Nanobody variants against a DUF3572 protein from Devosia

The starting design is a 116-residue nanobody (VHH) modelled against a mostly helical surface of a DUF3572 domain-containing protein from Devosia. All structures and binding outcomes here are computed predictions, and none is measured.

Target sequence, possibly a single domain of the protein: MPKTLELTSRSLGDLCLHQLAENPAQLAEFMTMTGYSPDALRRAAGGDGLDRGLIDYFAANEALLLTLCANNSFKPDDFMRVWARLNPAG

Starting design: QLQLVESGGGLVQAGGSLRLSCTASGSTSVMGWFRQGPGKEREFVAVIILAGGFTYYVDSVKGRFTISRDNAKNTLYLQMNSLKSEDTAVYYCAARINIFDREWYWGKGTRVTVSS

Numbering is sequential along each chain and follows no antibody scheme. The binder's V30, V47, I49, I99 and W104 gather around target W83. In and beside the second binding loop, CDR2, binder F54 lies against target E62, L65, L66, P76 and M80, while binder Y56 covers target D77, M80, R81 and A84. The third loop, CDR3, sets I99, F100 and R102 along the helix carrying target D56. From the framework, binder K62 forms a salt bridge with target D77, binder F44 meets target A84, and binder F34, R42 and W106 surround target A89 in a loop.

The starting design serves as the first working design, and each variant is built on and compared with the working design of the moment.

The first substitution is N to L at position 98, in CDR3. Against the working design, it likely wins on predicted binding. Neither asparagine nor leucine keeps a consistent contact with the target, so the contacts do not explain the gain. An effect on the loop's own shape is possible. L98 is carried forward.

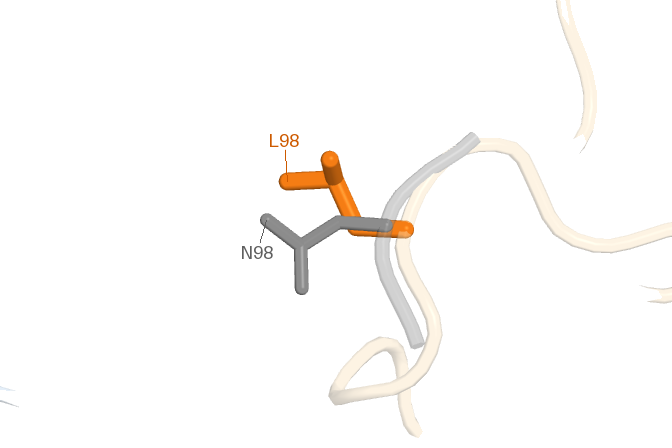
N to L at binder position 98, with the old side chain gray and the new one orange; target residues, blue in the close-ups, are too distant to be drawn here. These views use one predicted model apiece and draw its polar contacts as dashes; some don't hold up in repeat predictions, and the text doesn't count them.

For R to K at position 96, at the base of CDR3, the predicted affinity shows a large improvement over the working design. Arginine rests against target N87 and hydrogen bonds to it. Lysine does the same and also lies against target W83. Its slimmer tip may let it settle beside the indole ring while keeping the positive charge and the polar contact. K96 joins L98 in the working design.

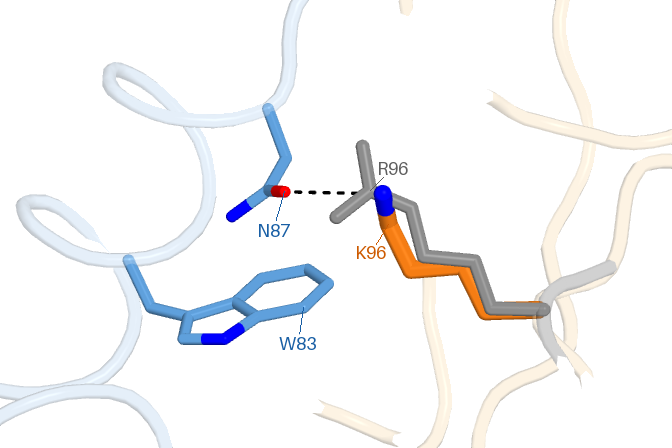
R to K at binder position 96, with target W83 and N87.

F to I at position 100, in CDR3, is predicted to impair binding. The phenyl ring spreads over target G53, D56 and Y57, whereas isoleucine only grazes D56. The lost contact need not be the cause, since a side chain that branches next to the backbone may also sit awkwardly in this loop. F100 stays.

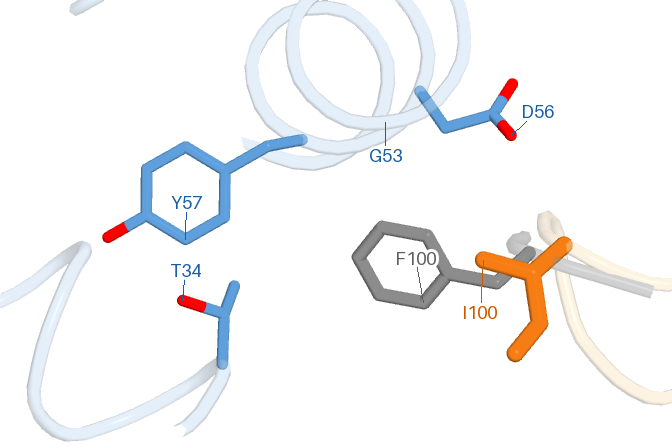
F to I at binder position 100, with target T34, G53, D56 and Y57.

Against the working design, R to Q at position 102 likely ties on predicted binding. In the working design this CDR3 arginine leans on target R52, bringing like charges together. Glutamine removes the charge and has no lasting contact with the target. Relief of repulsion may offset the lost packing, or both may matter little. R102 is kept.

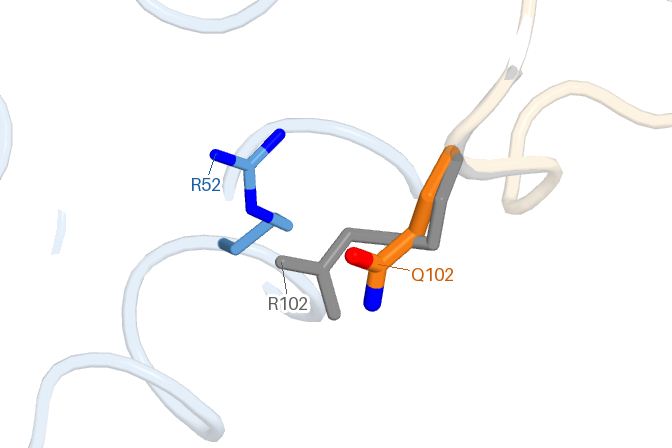
R to Q at binder position 102, with target R52.

For R to Y at position 102, the computed affinity shows no real departure from the working design. Tyrosine stays against target R52 without the like charge. An aromatic ring is often a good partner for arginine, so the tie suggests that this contact contributes little. The substitution is not adopted.

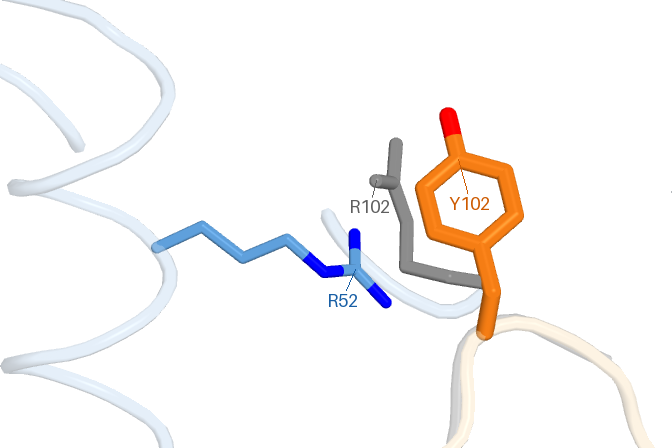
R to Y at binder position 102, with target R52.

Y to R at position 56, at the edge of CDR2, is expected to impair binding severely. Tyrosine lies along a target helix, across D77, M80, R81 and A84, and with arginine the binder can no longer be placed reliably. Although target D77 offers an opposite charge, a flexible cation is probably a poor replacement for a flat ring over target M80 and A84, and it may repel target R81. Y56 stays.

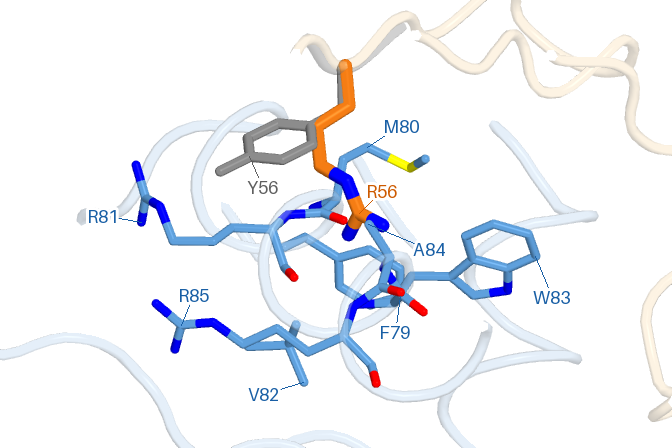
Y to R at binder position 56, laid onto the earlier design's pose, with target residues F79 through R85.

Against the working design, Y to D at position 56 likely loses heavily on predicted binding. Again there is no dependable bound arrangement from which to read new contacts. Aspartate could in principle pair with target R81, but it is too short to cover the helix as tyrosine does. The loss with either charge suggests that the ring's broad surface is what matters, and Y56 is retained.

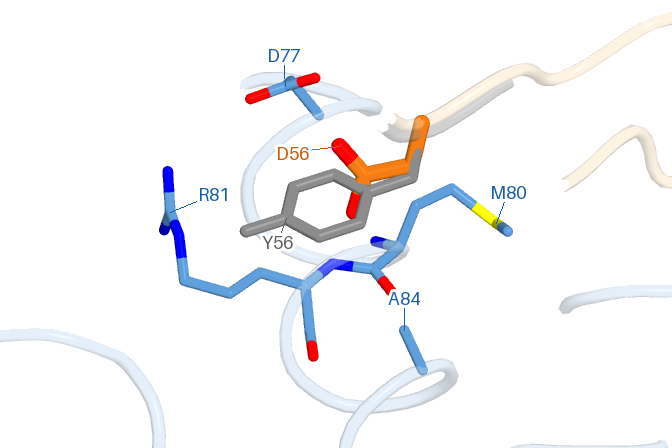
Y to D at binder position 56, laid onto the earlier design's pose, with target D77, M80, R81 and A84.

For I to D at position 49, in CDR2, the predicted affinity declines steeply from the working design. Isoleucine nestles against target M80 and W83, while the aspartate variant has no well-defined placement on the target. Burying a carboxylate against these nonpolar side chains would cost its hydration with little in return, which plausibly accounts for the loss. I49 stays.

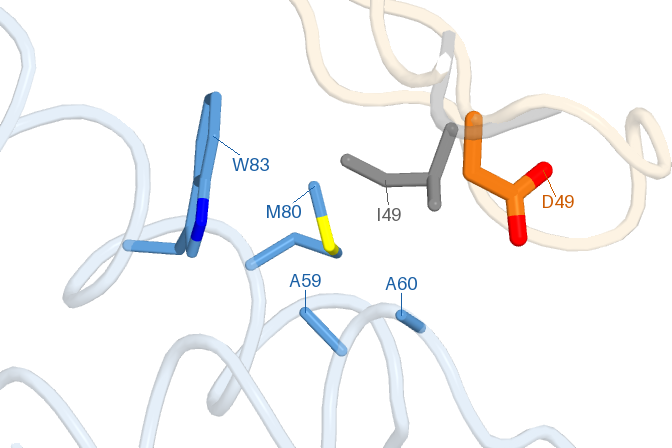
I to D at binder position 49, laid onto the earlier design's pose, with target A59, A60, M80 and W83.

I to V at position 99, in CDR3, is predicted to impair binding greatly. Isoleucine touches target D56, A60 and W83. Valine, one carbon smaller, keeps D56 and A60 but falls short of W83. A less well filled interface is a reasonable inference, although that contact alone may not explain so large a drop. I99 is kept.

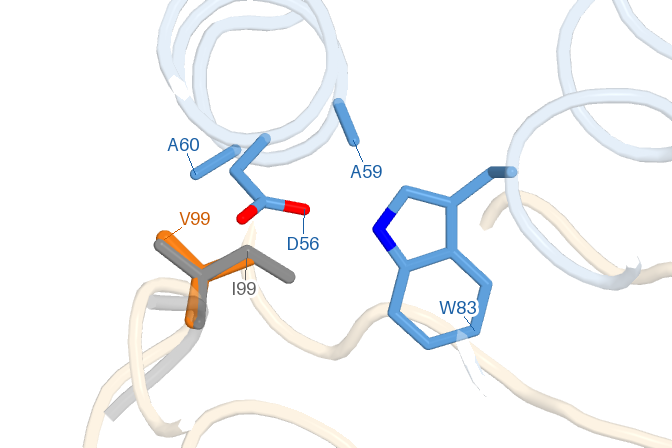
I to V at binder position 99, with target D56, A59, A60 and W83.

Against the working design, G to S at position 52, in CDR2, likely wins on predicted binding. Glycine only brushes target E62. Serine hydrogen bonds to the backbone of target A59 and sits against target A60 and E62, so its small hydroxyl side chain may anchor the loop at the end of that helix. Elsewhere, binder I49 gains target A59 and A60, and binder F100 gains target T34. Binder I99 loses target W83, so that contact is evidently dispensable in this setting. S52 is carried forward with K96 and L98.

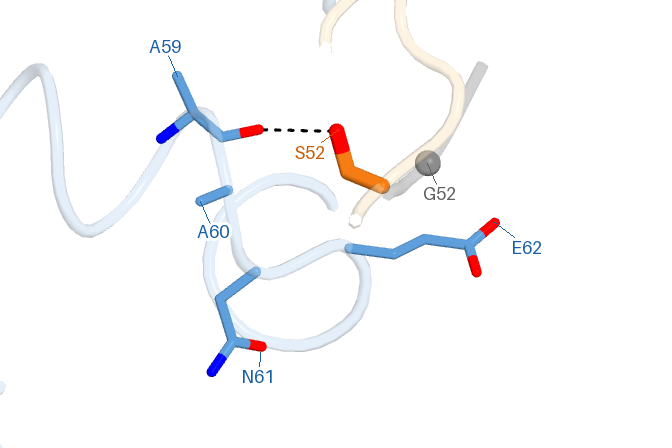
G to S at binder position 52, with target A59, A60, N61 and E62.

For W to H at position 104, late in CDR3, the modelled affinity falls far below that of the working design. Tryptophan presses on target W83 and N87 and hydrogen bonds to the backbone of target N87 and P88. Histidine only skims target N87, P88 and G90. Binder R42, F44 and K96 also lose target A89, A84 and W83, respectively. The smaller ring seems unable to bridge helix and loop, loosening this side of the interface. W104 stays.

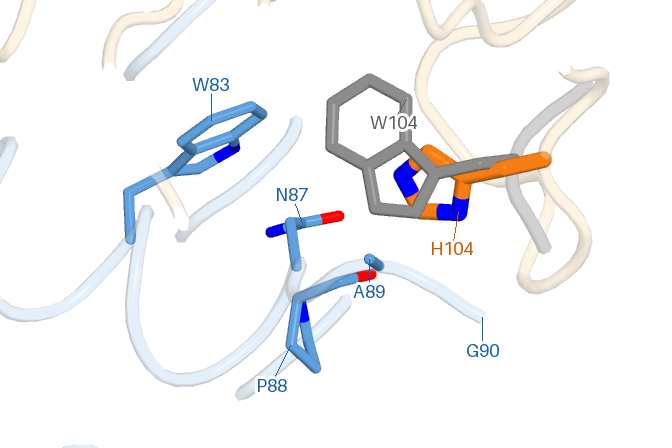
W to H at binder position 104, with target W83, N87, P88, A89 and G90.

I to L at position 49 is expected to impair binding. Leucine keeps target A59, M80 and W83 but gives up A60. Binder A51 also loses target A60, and binder F44 loses target A84. In exchange, binder I99 regains target W83 and binder K62 is no longer near the like charge of target R81. Since the two isomers are similarly nonpolar, the site appears to be sensitive to shape as well. I49 is retained.

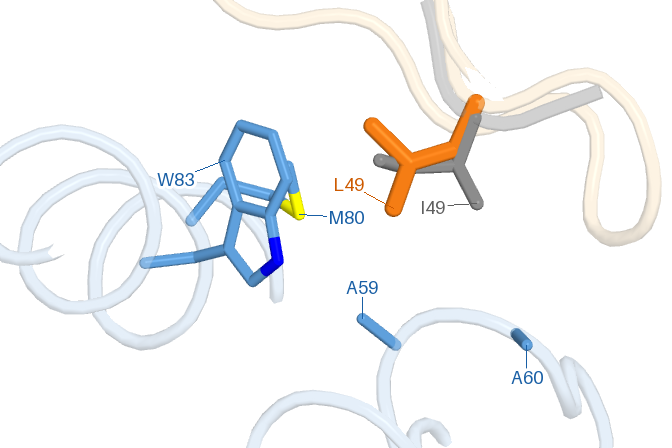
I to L at binder position 49, with target A59, A60, M80 and W83.

Against the working design, S to A at position 29, in CDR1, likely ties on computed binding. Neither side chain holds a contact with the target, which fits the lack of effect from removing the hydroxyl. S29 stays.

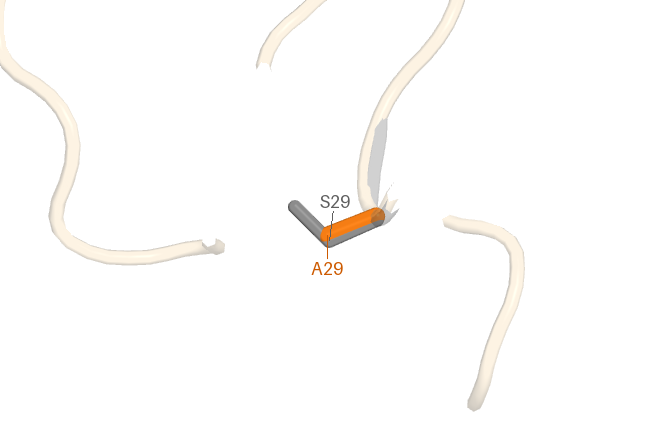
S to A at binder position 29, with no target residue near enough to be drawn.

For R to Q at position 102, now in the design containing S52, the predicted affinity is about level with the working design. As before, glutamine gives up both the packing and the charge repulsion with target R52. The change in CDR2 does not seem to have made this position more sensitive, and R102 remains.

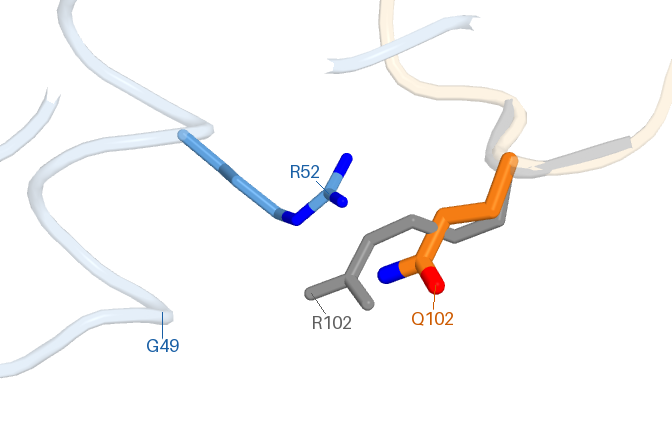
R to Q at binder position 102, with target G49 and R52.

F to G at position 54, in CDR2, is predicted to impair binding severely. The ring occupies a largely nonpolar patch formed by target L65, L66, P76 and M80, with E62 alongside. Without it, the binder's position on the target becomes uncertain. Glycine presumably leaves the patch uncovered and may also make the loop more flexible. F54 stays.

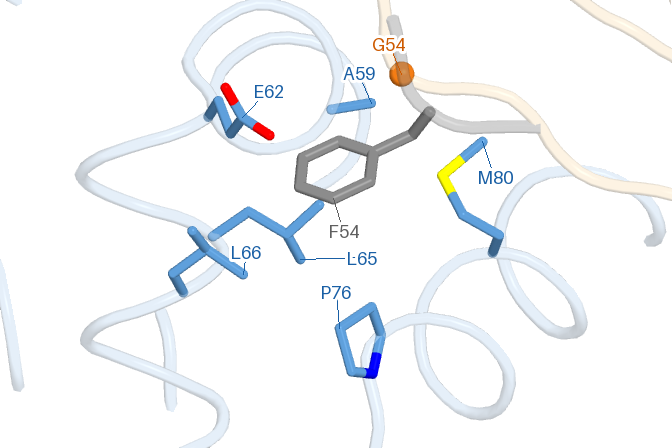
F to G at binder position 54, with target A59, E62, L65, L66, P76 and M80.

Against the working design, V to M at position 47, at the start of CDR2, likely loses by a wide margin on predicted binding. Valine touches target W83, and methionine reaches both W83 and M80. However, binder F44, A51 and F100 lose target A84, A60 and T34, respectively. The longer side chain may act as a wedge, gaining a local contact at the expense of the wider fit. V47 is kept.

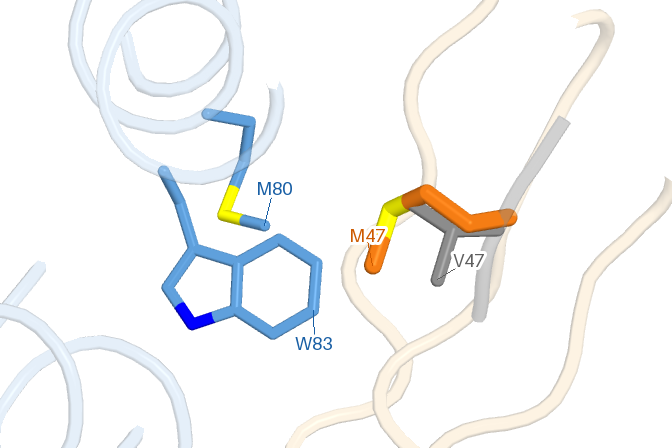
V to M at binder position 47, with target M80 and W83.

For F to G at position 100, the computed affinity shows no clear departure from the working design. The ring's contacts with target T34, G53, D56 and Y57 shrink to a faint touch on D56, and binder I99 trades target A60 for W83. The ring therefore seems less important than its footprint suggests. The earlier decline with isoleucine may reflect a backbone constraint that glycine avoids, though that variant also lacks S52 and the contacts do not settle the matter. F100 stays.

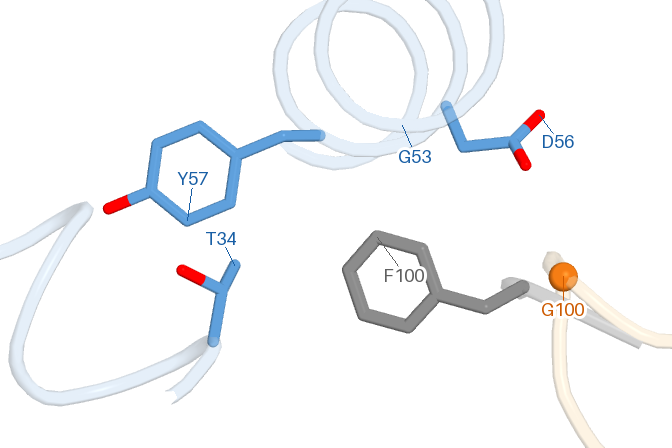
F to G at binder position 100, with target T34, G53, D56 and Y57.

K to N at position 96 is expected to impair binding greatly. Lysine lies against target W83 and N87 and hydrogen bonds to N87, whereas asparagine maintains no target contact. Binder R42, F44 and I99 also lose target A89, A84 and A60, respectively. Taken with arginine, this suggests that the position needs reach, and perhaps positive charge, in a slender side chain. K96 is retained.

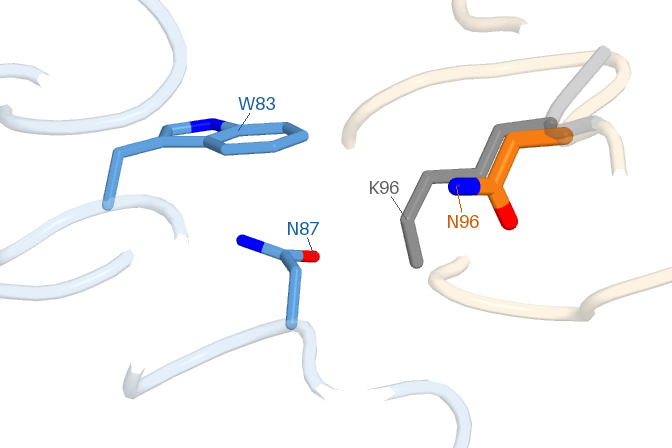
K to N at binder position 96, with target W83 and N87.

Against the working design, Y to R at position 56, this time alongside S52, likely loses heavily on predicted binding. Tyrosine here covers target D77, M80, R81 and A84 and also hydrogen bonds to R81. The arginine variant again cannot be placed with confidence, so the added anchor in CDR2 apparently does not make up for the ring. Y56 stays.

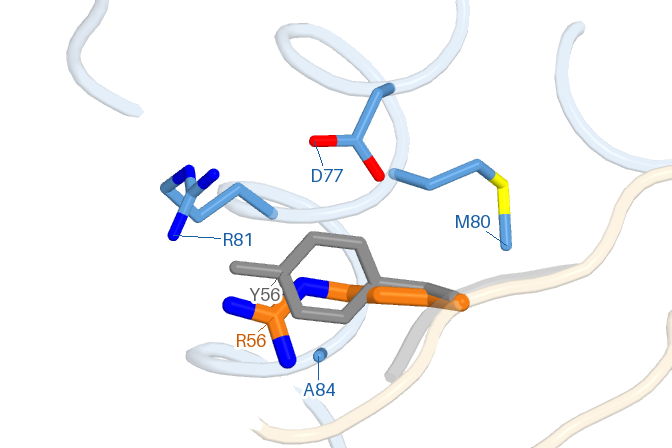
Y to R at binder position 56, with target D77, M80, R81 and A84.

The best design of the series carries G to S at position 52, R to K at position 96 and N to L at position 98. Its predicted binding is far better than that of the starting design, and its interface is modelled with confidence.

Final design: QLQLVESGGGLVQAGGSLRLSCTASGSTSVMGWFRQGPGKEREFVAVIILASGFTYYVDSVKGRFTISRDNAKNTLYLQMNSLKSEDTAVYYCAAKILIFDREWYWGKGTRVTVSS

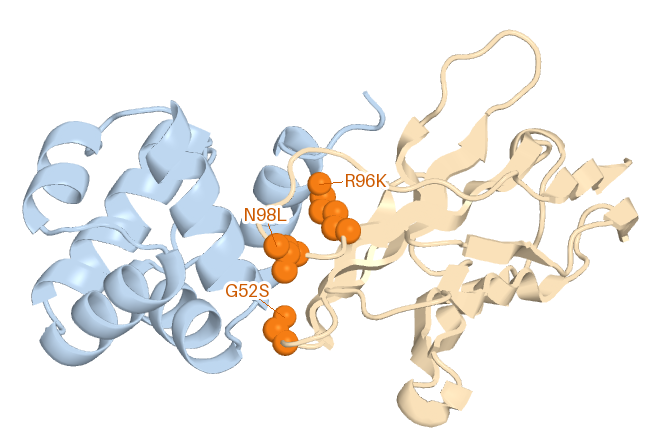
The whole final complex, with the target pale blue, the binder pale orange and the side chains that differ from the start as orange spheres.

The predictions favor a binder that covers target M80 and W83 and their surroundings with closely fitted nonpolar and aromatic side chains. Binder F54 fills the patch by target L65 and L66, binder Y56 lies along the helix from target D77 to A84, and binder W104 links target W83 to the backbone of the following loop. Among these rings, the preferred aliphatic residues are valine at binder position 47 and isoleucine at 49 and 99, where even conservative changes in length or branching lower predicted binding. The favored polar residues are lysine at binder position 96, reaching target W83 and N87, and serine at 52, bonding to the backbone of target A59. Leucine is preferred to asparagine at binder position 98 for reasons the contacts do not show.

Binder positions 29 and 102 tolerate the substitutions tried, and position 100 accepts glycine but fares worse with isoleucine. The predictions argue against aspartate at binder position 49, either charge at 56, smaller side chains at 54, 96, 99 and 104, and added length at 47.